The target is a tail assembly protein from an unclassified Sextaecvirus, possibly a single domain of it.

Target sequence: MARKKQITIKLEDAQGEVKEYKAGKIMARTTRDAMKMYSQFEQVDEKGNPVLSEVEQIDLMIELVADSIFRREDEVTYDSILDGVESDKLTDVLQECIMNAMGISEEDVKEVEEGK

Starting nanobody, numbered sequentially along the chain: QVQLVESGGGLVQPGGSLRLSCAASGSNFSGNSNGWYRQAPGKQRELVAHILSAVWTLYADSVKGRFTISRDNAKNTVYLQMNSLKPEDTAVYYCNEQPQDILLTLRGGVSPDASWGQGTQVTVSS

This is the structural model for those sequences.
């Protein structure tokens, strides 16, 4: 699969300066880490309610981005993401990083496979 | 047996707003994922918005910033707030409910266990 987009994240530091970081090449480990996270999101308890709270889901996404996708960037951390991304943009930033790392393009999202 | 009933469609002028509702019955609503899809005449059905999880909401690029999907678990209802409507938004809008499968949905797939409403017409025209 041809991946055309560089995976980047922009974080504002404590001085208000915006820095851009680039992820290295995405290896199978990151793909596996993402699939593991999806499996955790999908867990339900005996009553059918999600096992993970909203905060737990956000934390897993941040950890995947910081610890797997940008693992070679020591300035991209759980804390630097939480402190450096505006609150109303956090999930969009995380989703974009994860989708790009998984090779999911906007074209794939727009096209709905016919129901089976 | 899950039943989904859409409402809120209609005729509206360009730039207008509509709010679609989809009431679900017969399901464990909070443990499933919900979405809105649309189909214009002669075109394939396409994703509009999907709630993948409590924190992950997916939108088609053509509606980002204009449409908002939301879910009220207490009422077993999913909503689509449509603002700044354009003629190209004209379509039959369908709500869907399916077992949560994030990777499938991200790749544009629909679960074989998905339930669908009968659709509500949205027409954007002067």
């Amino acid at each position: 699969m041809a991946r055309k987009k560089q995976i980047t994240i922009k974080l504002e530091d404590a001085q208000g300066e915006v820095k851009e970081y680039k992820a290295g090449k995405i290896m199978a480990r990151t793909t596996r880490d993402a699939m593991k996270m999806y499996s955790q999101f999908e867990q339900v308890d005996e009553k059918g309610n999600p096992v993970l709270s909203e905060v737990e889901q956000i934390d897993l996404m941040i950890e995947l981005v910081a610890d797997s996708i940008f693992r070679r960037e020591d300035e991209v951390t759980y804390d630097s993401i939480l402190d450096g991304v505006e609150s109303d943009k956090l999930t969009d930033v995380l989703q974009e990083c994860i989708m790009n790392a998984m090779g999911i393009s906007e074209e794939d999202v727009k096209e709905v496979e016919e129901g089976k | 047996q899950v039943q989904l009933v859409e409402s809120g469609g209609g005729l509206v002028q360009p730039g207008g707003s509509l709010r679609l509702s989809c009431a679900a019955s017969g399901s464990n609503f909070s443990g499933n994922s919900n979405g809105w899809y649309r189909q214009a005449p002669g075109k394939q059905r396409e994703l509009v918005a999907h709630i993948l999880s409590a924190v992950w909401t997916l939108y088609a690029d053509s509606v980002k910033g204009r449409f908002t999907i939301s879910r009220d678990n207490a009422k077993n209802t999913v909503y689509l707030q449509m603002n700044s409507l354009k003629p190209e938004d004209t379509a039959v809008y369908y709500c869907n409910e399916q077992p949560q499968d994030i990777l499938l949905t991200l790749r544009g797939g629909v679960s074989p266990d998905a339930s669908w409403g009968q659709g509500t017409q949205v027409t954007v025209s002067s």

All structures and effects described here come from computational prediction, and none from measurement.

## Round 1: G31I

For G31I, in the binder's CDR1, predicted binding is steady. Glycine only grazes the target's loop residues V44 and G48, whereas isoleucine packs against both. Contact with this loop appears to be worth little, and the starting design stays.

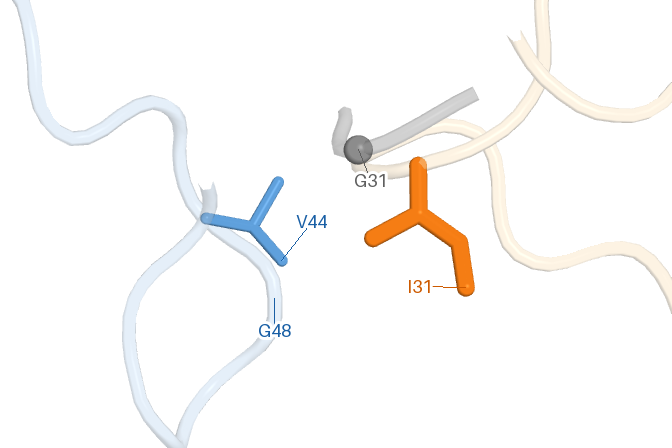
G31I beside the target's V44 and G48, with the old side chain gray, the new one orange and target residues blue. In every panel, a dashed line is a polar contact in that particular model; the description keeps to bonds found in a majority of the models.

## Round 2: N32Y

The N32Y variant is judged equivalent to the starting design in predicted binding. Neither side chain at this CDR1 position keeps steady contact with the target, so the aromatic ring presumably has nothing to offer. The mutation is not kept.

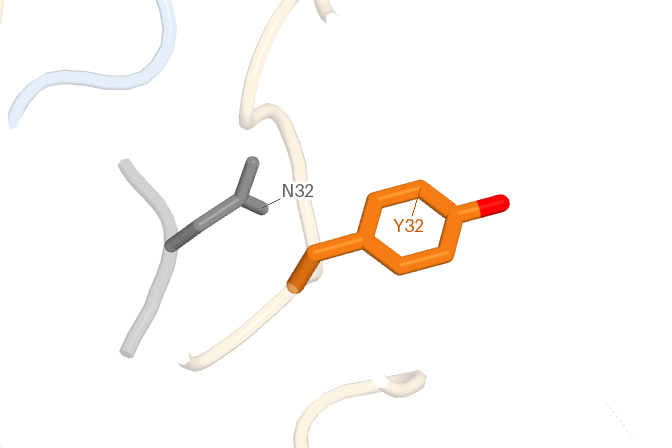
N32Y, with no target residue near enough to be drawn.

## Round 3: A54L

The predicted effect of A54L, in CDR2, is strongly favorable. Alanine contributes only a backbone hydrogen bond to the target's Q57. Leucine keeps it and also packs against the target's P50, S53, E54 and Q57. Next door, the binder's V55 gains a backbone hydrogen bond to target Q95, and W56 reaches target M99.

Even polar residues offer nonpolar carbon surfaces, and leucine probably covers these while seating the whole loop more snugly. This becomes the best design so far.

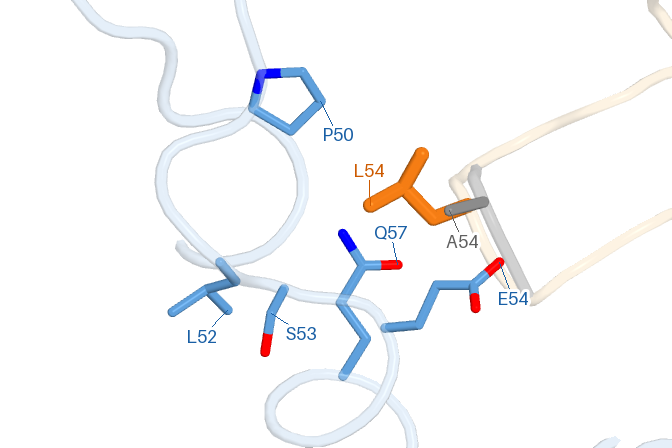
A54L among the target's P50, L52, S53, E54 and Q57.

## Round 4: G31D and I102L

Against the best design so far, the G31D/I102L variant loses on predicted affinity. Position 31 gives up a backbone hydrogen bond to target G48. In CDR3, I102 packs on the target's Y38, F41 and E42 and bonds to E42 through its backbone, while leucine touches only Y38 and M102.

The binder shifts, and its W56 leaves target Y38 and M99. Leucine's different branching may fit poorly, but the aspartate could equally be responsible. Both are dropped.

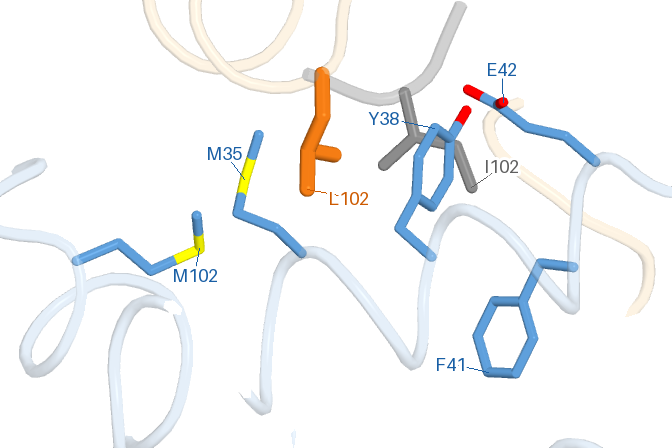
I102L with the target's M35, Y38, F41, E42 and M102.

## Round 5: D101P

Should D101P be adopted in CDR3, the target is expected to be held more weakly. Aspartate lies near the target's like-charged E42, and proline removes that repulsion while hardly touching E42. However, the backbone hydrogen bonds from binder G31 to target G48 and binder V55 to target Q95 disappear. Proline's rigid backbone may cost more than removing the charge saves, and D101 stays.

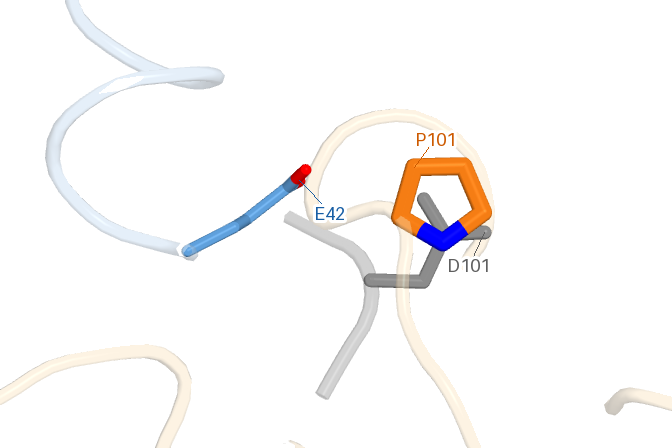
D101P next to the target's E42.

## Round 6: L54S, V55K and W56T

It seems that L54S, V55K and W56T together are highly unfavorable to predicted binding. No reliable bound arrangement emerges, so the new contacts are unknown.

Beyond the packing of L54, the trio removes V55 from the target's E54, Q57 and I58, and W56 from a largely hydrophobic patch of M37, Y38, M61, Q95, I98 and M99. Polar replacements probably strip away the core of the interface, though their separate effects are unknown. None is kept.

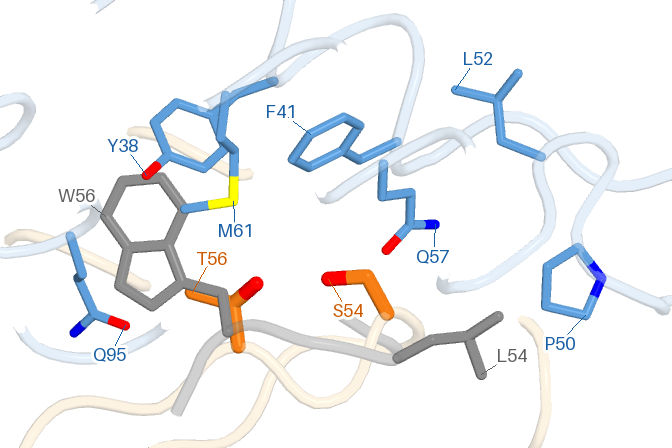
W56T and L54S with the target's Y38, F41, P50, L52, Q57, M61 and Q95.

## Round 7: S30N and L104Y

For S30N with L104Y, predicted binding is higher. In CDR1, position 30 trades a hydrogen bond with target N49 for one with the backbone of K47, still resting on G48. In CDR3, L104 has no lasting contact, but tyrosine packs on the target's terminal G115 and K116 and hydrogen bonds to their backbone.

A ring with a hydroxyl suits an exposed chain end, making tyrosine a plausible but unproven source of the gain. Both mutations enter the best design so far.

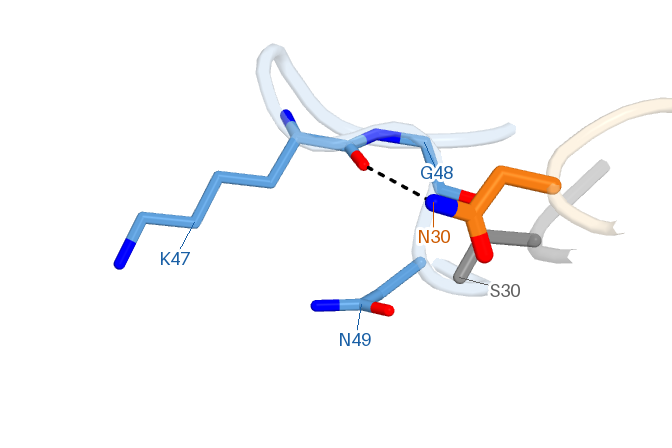
S30N beside the target's K47, G48 and N49.

## Round 8: S53R, L103Y and R107K

The variant with S53R, L103Y and R107K is judged far worse in predicted binding, and it cannot be placed confidently on the target. Before mutation, the binder's S53 packs on target F41 and hydrogen bonds to Q57. In CDR3, L103 lies on target Y38 and M102, and R107 contacts I104 and K116. Arginine or tyrosine may overcrowd a site suited to something smaller, but no culprit is isolated. All are discarded.

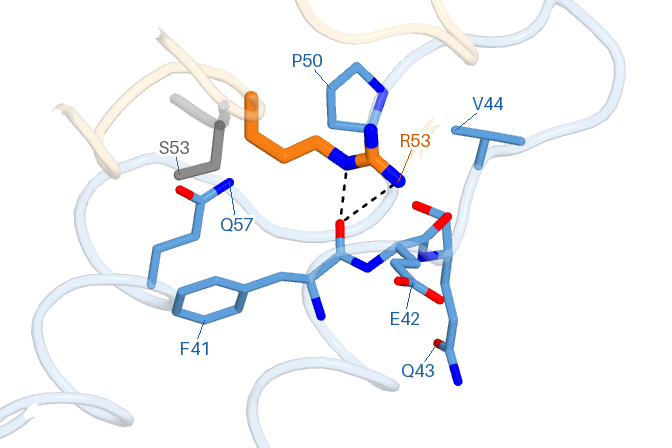
S53R with the target's F41, E42, Q43, V44, P50 and Q57.

## Round 9: S53G, L54V and G108S

The predicted effect of S53G, L54V and G108S together is detrimental. Glycine at 53 loses serine's hydrogen bond to target Q57 and only brushes F41. The shorter valine at 54 no longer reaches target S53. In CDR3, serine at 108 loses glycine's backbone pairing with target E113, perhaps because the loop needs glycine's flexibility. Any of these losses could matter, and the variant is set aside.

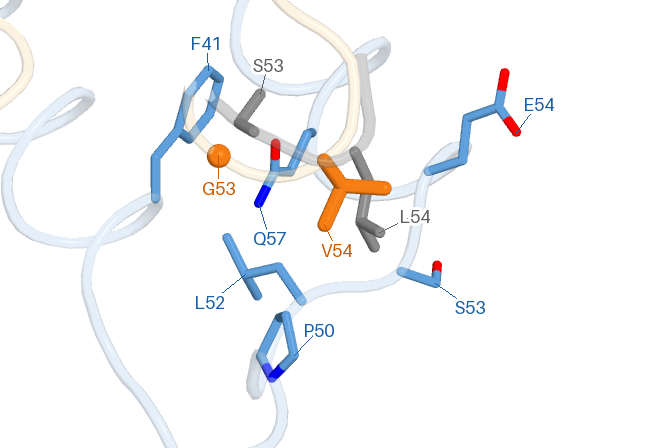
L54V and S53G with the target's F41, P50, L52, S53, E54 and Q57.

## Round 10: L106F

Against the best design so far, L106F loses heavily on predicted affinity. Leucine at this CDR3 position packs on the target's Y38 and I104. Phenylalanine keeps I104 but exchanges Y38 for M99, and binder V55 loses its backbone bond to target Q95. The rigid ring may be too bulky to settle against Y38, although the contacts hardly explain so large a drop. Leucine stays.

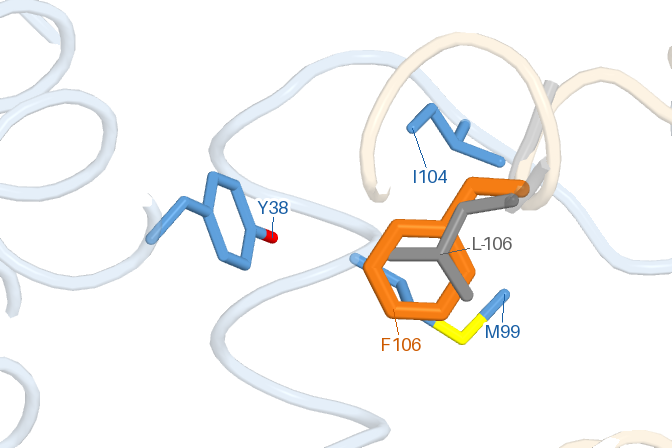
L106F with the target's Y38, M99 and I104.

## Round 11: L54I, G109I and P112V

Should L54I, G109I and P112V be adopted, a weaker hold on the target is predicted. Isoleucine at 54 loses target P50 and the backbone bond to Q57. In CDR3, I109 gains packing on target V112, and the valine replacing P112 extends from target E114 to V112 and E113. Meanwhile, binder Y37 loses target V112.

The added contact along the target's tail may merely displace existing packing, or be outweighed by a poorer fit at 54. None is carried forward.

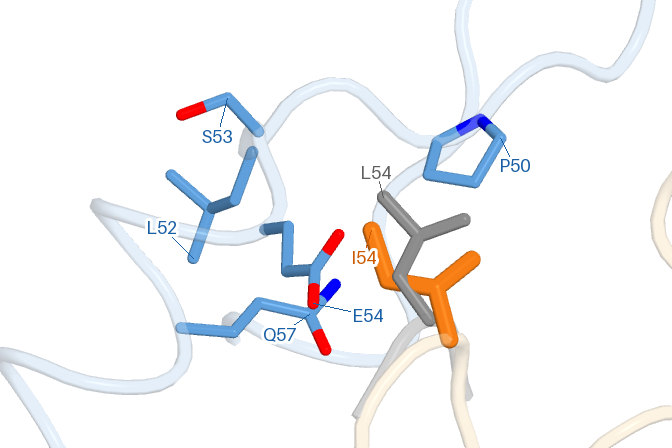
L54I among the target's P50, L52, S53, E54 and Q57.

## Round 12: N30S, P99E and Y104L

It seems that N30S, P99E and Y104L are jointly unfavorable to predicted binding. Serine at 30 still forms hydrogen bonds, now with target G48 and N49, and CDR3 position 99 makes no steady contact either way. Leucine at 104 loses tyrosine's bonds to target G115 and K116, scarcely reaching the latter. This again suggests a role for tyrosine, though losing proline could also loosen the loop. The variant is rejected.

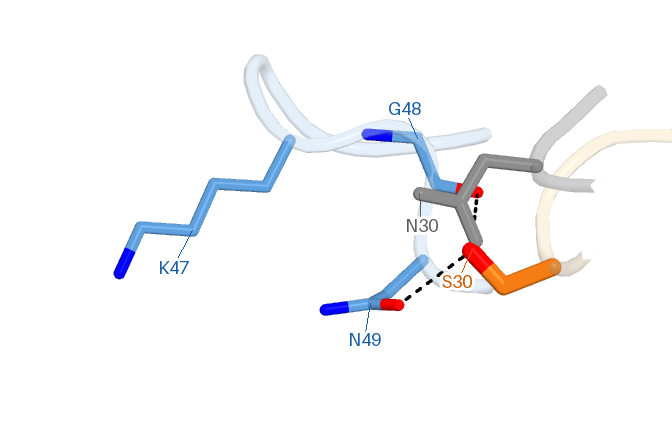
N30S beside the target's K47, G48 and N49.

## Round 13: N30G, Q100S and L106E

For N30G, Q100S and L106E together, predicted binding is higher. Glycine at 30 gives up the bond to target K47, and serine at 100, in CDR3, largely withdraws from target E42. Glutamate at 106 retains leucine's packing on target Y38 and I104 and adds a hydrogen bond to Y38. Binder W56 also gains target M37 and F41.

Glutamate's flexible carbon stem can pack while its carboxylate accepts a hydrogen bond, which may explain the gain, though it is not tested alone. All three join the best design so far.

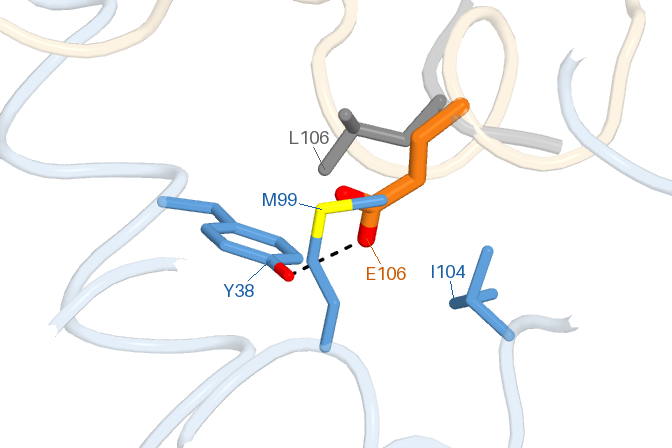
L106E with the target's Y38, M99 and I104.

## Round 14: S53H, S100T and G108R

The variant with S53H, S100T and G108R is judged far worse in predicted binding, and no dependable complex is found. Histidine replaces the small serine against target F41 and Q57, while position 100 has little contact to lose. Arginine replaces a glycine whose backbone pairs with target D108 and E113. Acidic neighbors might seem to invite arginine, but bulk here or at 53 may prevent a close approach. None is kept.

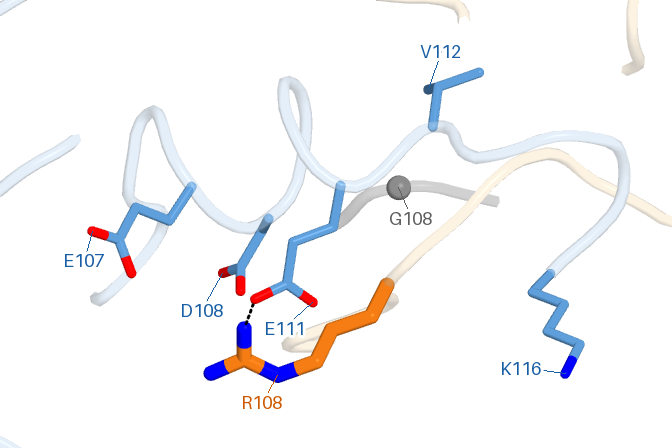
G108R with the target's E107, D108, E111, V112 and K116.

## Round 15: S53T and L54V

Together, S53T and L54V have a detrimental predicted effect. Threonine preserves serine's contacts with target F41 and Q57, but valine retains only target E54, losing P50, S53 and Q57. As in rounds 9 and 11, a residue branched next to the backbone covers less at 54 than leucine does. That is the likelier cause, though threonine may contribute. Both are dropped.

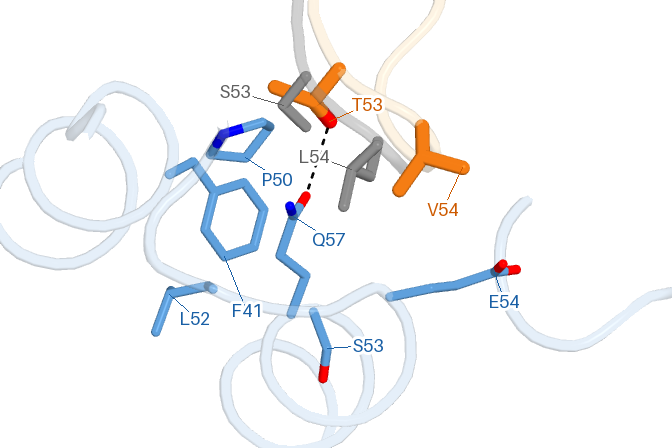
L54V and S53T with the target's F41, P50, L52, S53, E54 and Q57.

## What the predictions favor

The best design overall comes from round 13. It carries S30G, A54L, Q100S, L104Y and L106E, and is predicted to bind far better than the start, with a confidently modelled interface.

Final sequence: QVQLVESGGGLVQPGGSLRLSCAASGSNFGGNSNGWYRQAPGKQRELVAHILSLVWTLYADSVKGRFTISRDNAKNTVYLQMNSLKPEDTAVYYCNEQPSDILYTERGGVSPDASWGQGTQVTVSS

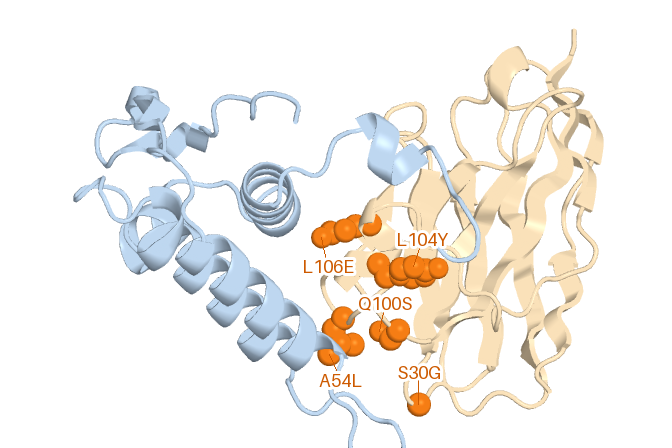
The final complex, with the target pale blue, the binder pale orange and side chains that differ from the start as orange spheres.

The predictions favor a hydrophobic CDR2 against the target's helices. Leucine at binder position 54 has the clearest support, covering target P50, S53, E54 and Q57. Beside it, V55 and W56 occupy the surface around target F41, I58, M61 and I98, while a small hydroxyl-bearing residue at 53 bonds to Q57.

In CDR3, they favor I102 and L103 on target Y38, and a flexible glutamate at 106 that both packs and hydrogen bonds there. Y104 and G108 hold the target's tail through its backbone. These preferences rest largely on combined mutations, so they are less certain. CDR1 appears to matter less.

Predicted binding suffers with phenylalanine at 106 or proline at 101. With less certainty, the predictions also argue against polar replacements across 54 to 56, valine or isoleucine at 54, bulk at 53, and replacing the glycine at 108.